# Designing an antibody Fv against an HPt domain-containing protein

The target is an HPt domain-containing protein from Cyclobacteriaceae.

Target sequence (residues named without a prefix): MFKYLDREKIFHFFEEEEMVSEMLGLILATNIRELKNLKSIYDSGDYERLRKTCHKSKPTMLYLGSTYLRDELEQVERNIPEKFEDLYPPFLDKIAELEAEIGDFLREISNE

Starting Fv (heavy chain H: and light chain L:, each numbered sequentially): VH: EVKLLESGPGLVQPSQTLSLTCTVSGFSLTSYQVSWVRQPPGKGLEWIAAIWILGLKFYNSALKSRLSINRDTSKSQVFLKMNSLQTEDTAIYFCTRGSQRRGLEYWGPGTMVTVSS VL: DIQMTQSPPSLSASLGDKVTITCQASQDIIILLAWYQQKPGKAPRQLIRYIDTLDLGTPSRFSGSGSGRDFSFSISNVASEDIASYYCLQYLGPSTFGAGTKLEIK

In silico complex, binder last:
Amino acid sequence: MFKYLDREKIFHFFEEEEMVSEMLGLILATNIRELKNLKSIYDSGDYERLRKTCHKSKPTMLYLGSTYLRDELEQVERNIPEKFEDLYPPFLDKIAELEAEIGDFLREISNE
Amino acid sequence: EVKLLESGPGLVQPSQTLSLTCTVSGFSLTSYQVSWVRQPPGKGLEWIAAIWILGLKFYNSALKSRLSINRDTSKSQVFLKMNSLQTEDTAIYFCTRGSQRRGLEYWGPGTMVTVSS
Amino acid sequence: DIQMTQSPPSLSASLGDKVTITCQASQDIIILLAWYQQKPGKAPRQLIRYIDTLDLGTPSRFSGSGSGRDFSFSISNVASEDIASYYCLQYLGPSTFGAGTKLEIK
């Protein structure tokens, strides 16, 4: 069902539905929002801030069970500024898919 | 049975500091969030602060410079401080148990705080 | 903070009507949207979480819908016990209530 999330890894790590839900809510409110805002940082020319923002979000991808997205984000980070505009739009599409998966997972564990 | 009960001073003067306590039972503060919500007489609800399961704190940005939320998990108490009180801070103050899983599901009865000279 | 624009501020309905209240978020809040009922002198009661999931004990004549930034709450077959104020809440991180809608019965 999920392309990016790993239910078993997330539950194995946290066990409790309330803790999983709090973690997912925090990820939506902080990391996902930051990743959706990378273009504005790029446009400002603050490439050091852009690299740092990418870097700090890589562990989040692993906690969600997505080595694939962690690796994609690494490629975006390593290619700032020269290839950012080519690499970021398809990465942003995948972040939108991840966001939808997180919403679906939250509904799932709320109803249990 | 989940319960929350607010306690506070009732009447305070402008410029003073408000101290409120939410005493909870039927759940652990290490398993759920607690939020503070206020309502001025005849007006709507305003979310003001929360403390989450792992102790992360959030504040309404318009009030943040005046607010402090803390908890004592062993005493099942959550504390709210608000300094530099104004008459516009007159409201009923509620504490509520929340989570990202269930929303703000359980509420205390609220405590009235009047800020007046 | 995420702002919630709730409308209308008040509604007048006849018994049996369908009424609808809307909330618009200033940013995408995914699914973290709840609806509350508050009767005079009482603490609020949560009716709906996650846009459209009825909490236990919420009558089926209440419903929610929407996505992204635009959300609706409806009461079909309005009854006299539905006289109350209604609030949306976004709870993606730091939370925000809408300004509220007061429902009156003609």

All structures and effects on binding here are computed estimates, presumably reasonable but not measured.

## CDR-L1 and CDR-H2

The starting Fv serves as the reference until a variant outperforms it. We begin with L:I31Y, replacing a CDR-L1 isoleucine that rests against the target's Gly103 and Arg107. With this mutation installed, the Fv is predicted to be a far inferior binder. It has no reliable modelled position on the target; the tyrosine ring may be too bulky to lie so close to the helix.

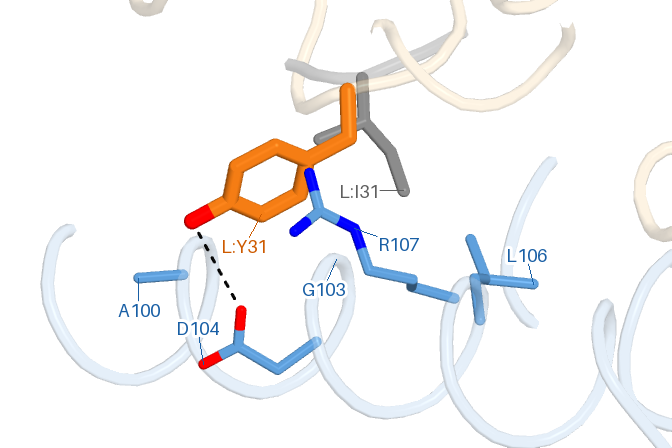
L:I31Y near Gly103 and Arg107, with the old side chain gray, the new one orange and target residues blue. Dashes in these pictures mark polar contacts in a single prediction; the text follows the consensus of the predictions, so the two can differ.

H:I53A + H:L54F + L:I31N changes the same isoleucine and two CDR-H2 residues. H:Ile53 touches Glu18, Met19 and Glu22, H:Leu54 touches Met19, and both backbones hydrogen-bond to Glu22. This form is predicted to grip the target less tightly. H:Ala53 reaches only Glu22, while H:Phe54 spreads over Phe14, Met19, Glu22 and Met23. Both backbone bonds disappear and L:Asn31 finds no lasting partner, losses that probably outweigh the ring's extra packing.

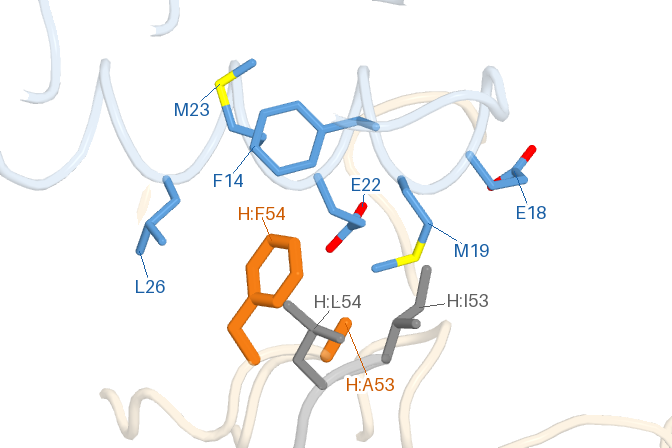
H:I53A + H:L54F with Phe14, Glu18, Met19, Glu22 and Met23.

L:I31N alone isolates the change beside Gly103 and Arg107. Grafting it onto the reference loosens the modelled grip. Asparagine holds neither residue, and L:Tyr50 loses its backbone bond to Arg107 and its contact with Ser110. New contacts elsewhere, including L:Leu32 against Leu106, apparently do not make up for this.

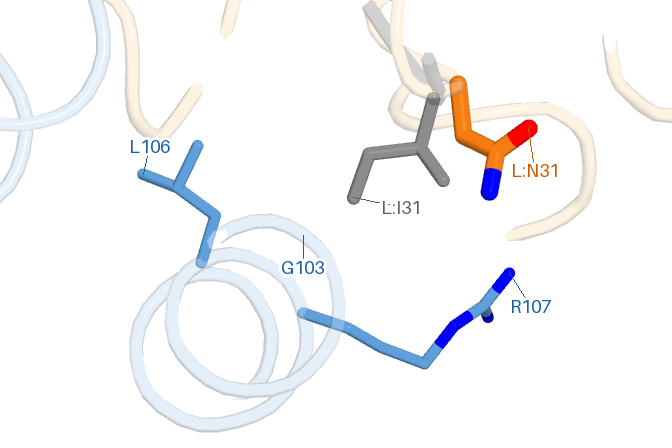
L:I31N beside Gly103, Leu106 and Arg107.

## CDR-L2 and surrounding loops

H:Y32E + L:Y50R + L:G93K introduces three charges. H:Tyr32 lies against Glu18 and L:Gly93 grazes Ala29, while L:Tyr50 covers Leu106, Arg107 and Ser110, its backbone bonded to Arg107. The combination is expected to weaken binding. The Fv docks differently, with L:Arg50 on Thr30, L:Lys93 touching Met19 and forming a salt bridge with Glu15, and H:Glu32 unengaged. Repulsion from Glu18 and Arg107 could disfavor the original arrangement, though no single mutation can be blamed.

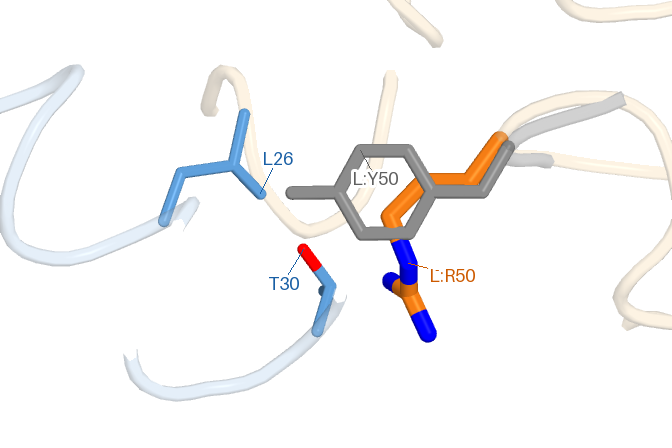
L:Y50R near Leu26 and Thr30, with the reference overlaid on the new pose.

L:I30V + L:Y50R + L:T53W replaces that tyrosine again, along with L:Ile30, which contacts Leu28 and Glu99, and L:Thr53, which only brushes Arg107 and Asn111. The complex is predicted to hold about as tightly as the reference, which stays. L:Val30 keeps both contacts and L:Trp53 reaches Asn111 and Glu112. L:Arg50 packs against Arg107 and Ser110 and hydrogen-bonds to Asn111 and the Ser110 backbone. These additions may offset the cost of a positive charge beside Arg107.

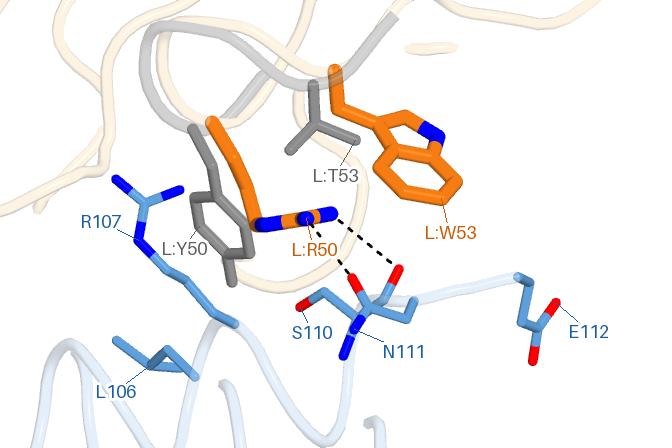
L:Y50R + L:T53W with Arg107, Ser110, Asn111 and Glu112.

H:S99R + H:R101S + L:D52F alters a polar network. H:Ser99 hydrogen-bonds to Glu18, and L:Asp52 forms a salt bridge with Arg107. H:Arg101 spans two parts of the target, pairing with Glu18 while bonding to the backbones of Ile109 and Glu112. With these mutations installed, the computed binder is greatly inferior. No dependable docking emerges, plausibly because both salt bridges are removed together.

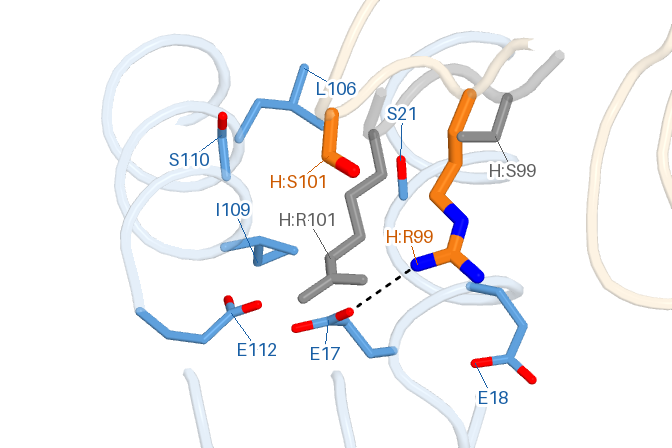
H:S99R + H:R101S with Glu17, Glu18, Ile109, Ser110 and Glu112.

H:W52Y + L:I30R + L:D52Q exchanges the tryptophan on Glu22 and Leu26, the isoleucine on Leu28 and Glu99, and the aspartate paired with Arg107. This form is predicted to grip far less tightly. H:Tyr52 retains both partners, but L:Arg30 loses Leu28 and L:Gln52 scarcely reaches Arg107. H:Leu54 also loses its backbone bond to Glu22, and H:Leu56 leaves Leu26. Giving up both a charge pair and hydrophobic packing is a likely cause.

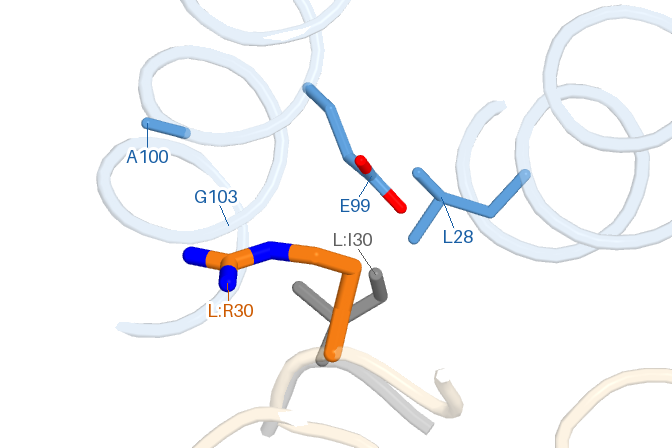
L:I30R near Leu28, Glu99 and Gly103.

## The target surface from Glu18 to Ala29

H:L54F alone enlarges the leucine that touches Met19 and bonds through its backbone to Glu22. Grafting it onto the reference leaves the predicted grip essentially unchanged, so it is not adopted here. Phenylalanine preserves those interactions and adds packing against Glu22 and Met23, but H:Ile53 loses Met19. The site seems to accept a ring by trading one contact for others.

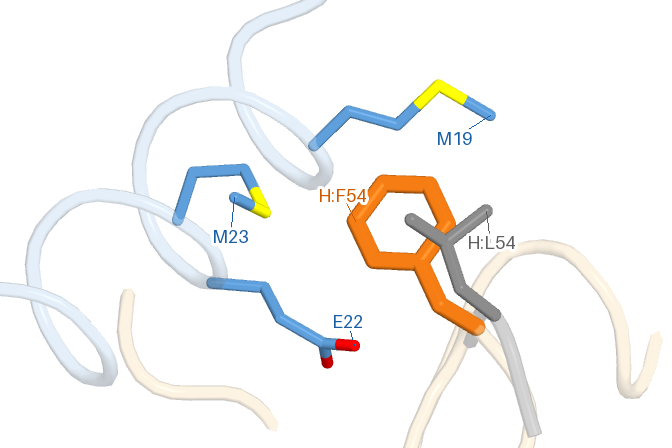
H:L54F beside Met19, Glu22 and Met23.

L:L92F makes the same substitution in CDR-L3, where leucine sits against Leu28 and Ala29. It is expected to weaken binding sharply. The Fv cannot be placed with confidence, so its contacts offer no explanation; a flat, rigid ring may fit this patch less well than a branched side chain.

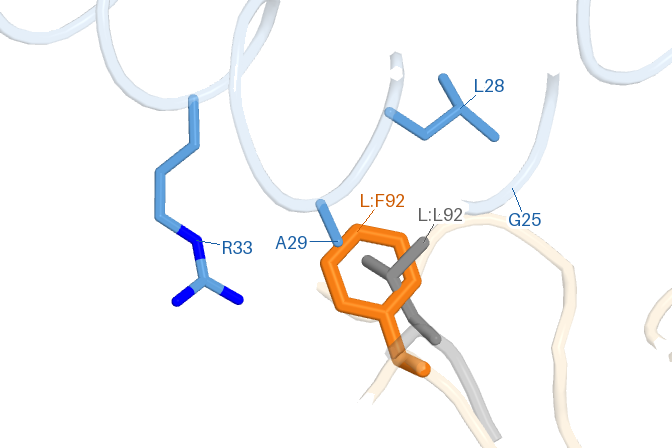
L:L92F with Gly25, Leu28, Ala29 and Arg33.

H:I53M + H:Q100N + H:R101T changes the isoleucine over Glu18, Met19 and Glu22, the glutamine against Ser21 and Glu22, and the arginine linking Glu18 to the target's C-terminal end. The modelled complex holds far less tightly than the reference. Its geometry is uncertain. Both variants lacking H:Arg101 fare badly, suggesting that its reach and charge matter, although neither isolates it.

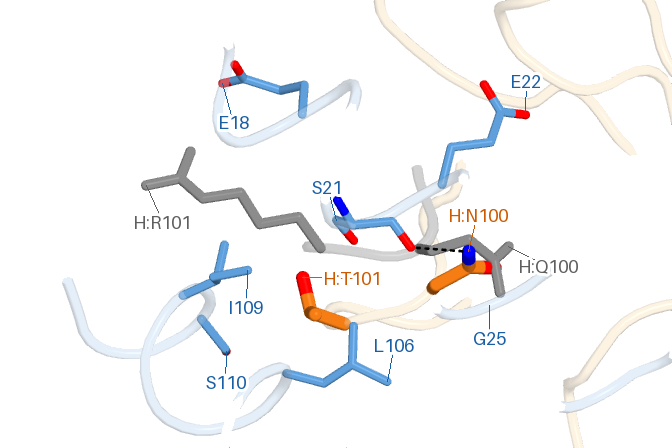
H:Q100N + H:R101T with Glu18, Ser21, Glu22, Ile109 and Ser110.

L:L92Y returns to the leucine on Leu28 and Ala29. With tyrosine installed, the Fv is predicted to be a much poorer binder. The ring still touches both residues, but H:Leu54 loses its backbone bond to Glu22 and H:Leu56 loses Leu26. Together with the phenylalanine result, this suggests that aromatic bulk here disturbs how the whole Fv sits.

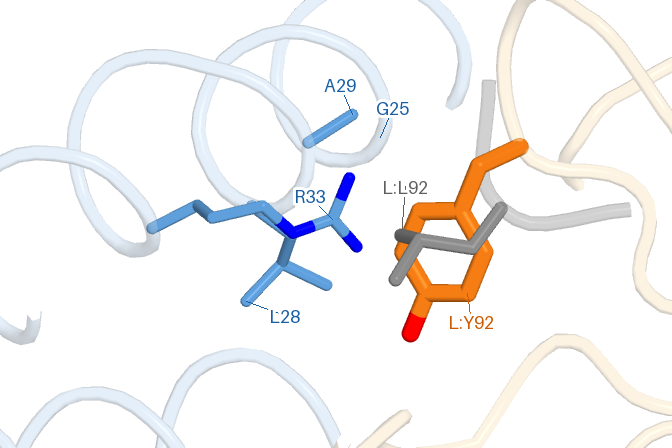
L:L92Y with Gly25, Leu28, Ala29 and Arg33.

## The target's C-terminal helix and neighboring sites

L:R49K changes a framework arginine that hydrogen-bonds to both the side chain and backbone of Ser110. The lysine form is predicted to grip far less tightly. No trustworthy placement results. Since the charge is preserved, arginine's longer reach and forked hydrogen-bonding group probably make the difference.

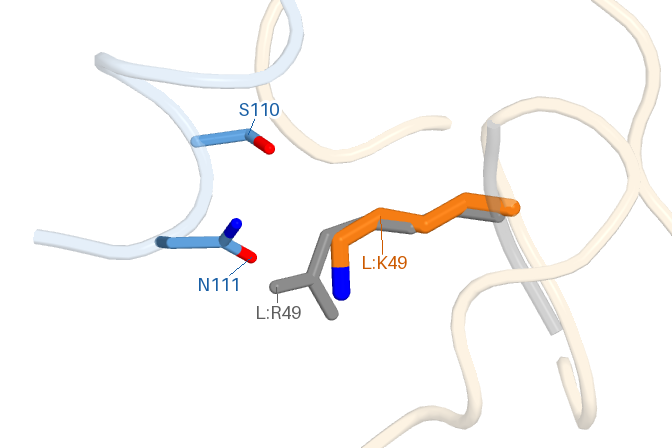
L:R49K beside Ser110 and Asn111.

H:L54F + L:I31N + L:T53I replaces the leucine on Met19, the isoleucine on Gly103 and Arg107, and the threonine skimming Arg107 and Asn111. Grafting these onto the reference improves its predicted grip, and this variant becomes the new reference. L:Ile53 packs against Arg107, Ser110 and Asn111, H:Phe54 covers Met19 and Glu22, and L:Asn31 has no stable partner. Alone, H:L54F is neutral and L:I31N unfavorable, so the added nonpolar surface of L:Ile53 is a plausible contributor, but the mutations may depend on one another.

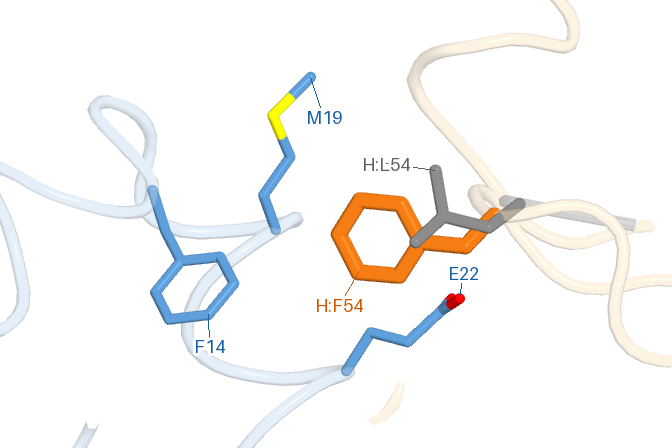
H:L54F with Phe14, Met19 and Glu22.

L:Y91W enlarges a CDR-L3 tyrosine that makes no consistent contact with the target. It is expected to improve binding and is carried into the reference. Tryptophan also stays off the target, but L:Asn31 now bonds to the Gly103 backbone, and H:Arg101 and L:Arg49 regain contacts with Ser110. Other interactions vanish, including L:Ile53 against Ser110 and L:Leu32 against Leu106. The benefit seems indirect, perhaps a reseating of nearby loops.

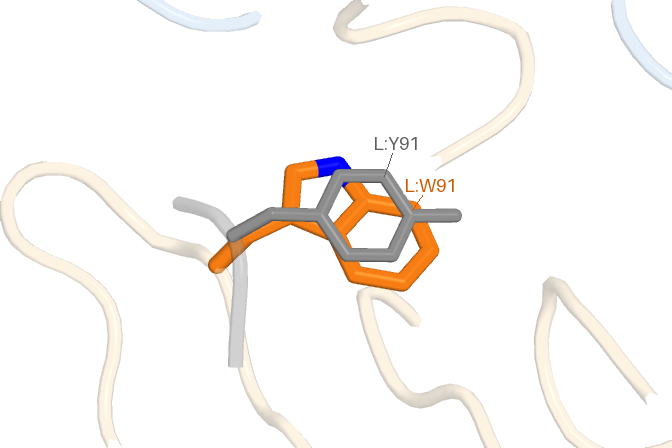
L:Y91W, with no target residue close enough to be drawn.

H:Q100F + L:N31I + L:I53T replaces the glutamine now lying on Ser21, Glu22 and Gly25. It also reverts the asparagine bonded to Gly103 and the isoleucine against Arg107 and Asn111. The complex is predicted to hold far less tightly than the reference. H:Phe100 keeps glutamine's partners and adds a backbone bond to Glu22, while H:Trp52 loses Gly25. L:Ile31 again meets Gly103 and Arg107, and L:Thr53 makes only glancing contact. Reduced packing at L:53 may contribute, but the contacts do not explain so large a drop.

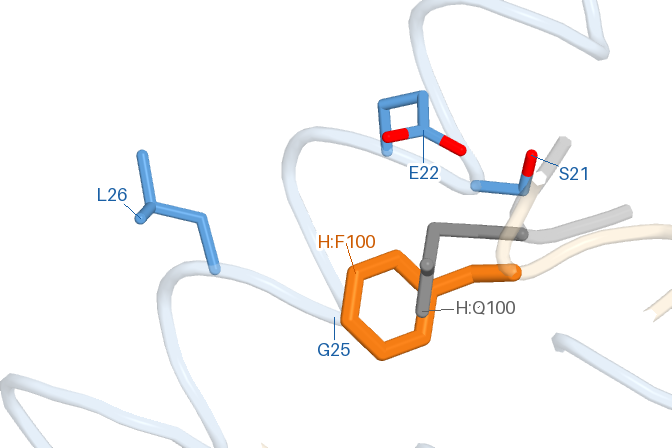
H:Q100F with Ser21, Glu22, Gly25 and Leu26.

H:F58I + L:Y50R + L:D52T changes a phenylalanine grazing Leu26, the tyrosine across Leu106, Arg107 and Ser110, and the aspartate paired with Arg107. With these installed, the Fv is predicted to be a far inferior binder. It shifts on the target: H:Ile58 and L:Thr52 are unengaged, L:Arg50 just brushes Ser110 and Asn111, and CDR-H2 slides from Glu18 toward Ala29 and Thr30. Adding a positive charge beside Arg107 while removing its acidic partner probably destabilizes this side of the interface.

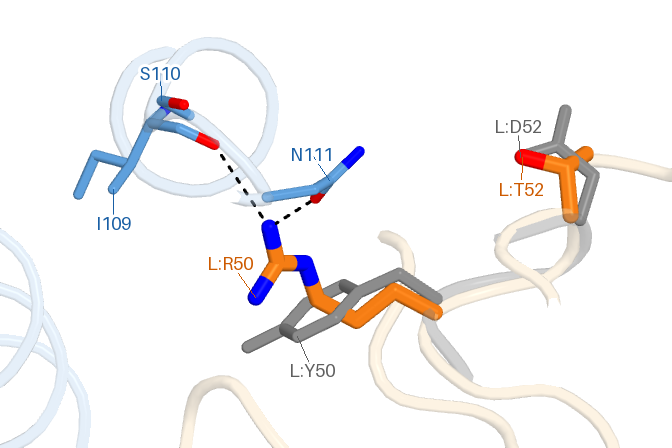
L:Y50R + L:D52T near Ile109, Ser110 and Asn111, with the reference overlaid on the new pose.

## The whole interface

The best design carries H:L54F + L:I31N + L:T53I + L:Y91W. It is predicted to bind far better than the starting Fv, with a confidently modelled interface.

Final sequence: VH: EVKLLESGPGLVQPSQTLSLTCTVSGFSLTSYQVSWVRQPPGKGLEWIAAIWIFGLKFYNSALKSRLSINRDTSKSQVFLKMNSLQTEDTAIYFCTRGSQRRGLEYWGPGTMVTVSS VL: DIQMTQSPPSLSASLGDKVTITCQASQDIINLLAWYQQKPGKAPRQLIRYIDILDLGTPSRFSGSGSGRDFSFSISNVASEDIASYYCLQWLGPSTFGAGTKLEIK

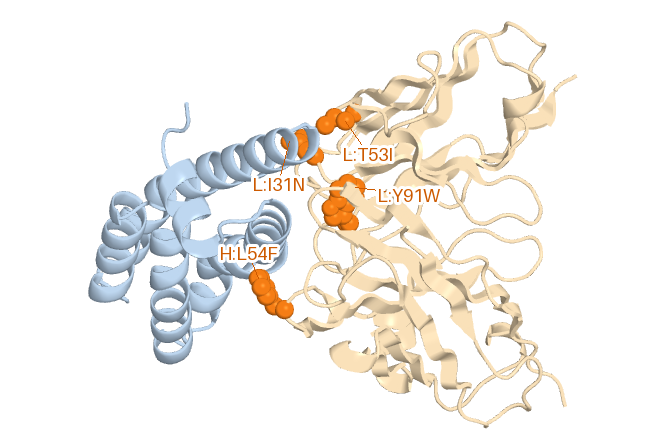
The final complex, with the target pale blue, the binder pale orange and side chains that differ from the start as orange spheres.

The predictions favor a heavy chain that meets the acidic Glu18 and Glu22 with hydrogen bonds, from H:Gln33, H:Ser99 and the CDR-H2 backbone, and with the long, positive H:Arg101. Hydrophobic side chains at H:52, H:53, H:54 and H:56 cover the surface around Met19 and Leu26, with either leucine or phenylalanine acceptable at H:54.

On the light chain, they favor arginine at L:49 for Ser110, aspartate at L:52 for Arg107 with L:Tyr50 packed alongside, and aliphatic residues at L:30 and L:92 around Leu28. Isoleucine at L:53 and asparagine at L:31 are favored in combination with H:Phe54, and tryptophan at L:91 improves that background without steady target contact.

They argue against aromatic rings at L:92, tyrosine at L:31, L:I31N on its own and even the conservative L:R49K. Replacing H:Arg101 or L:Asp52 also looks costly, although that evidence comes only from combined mutations.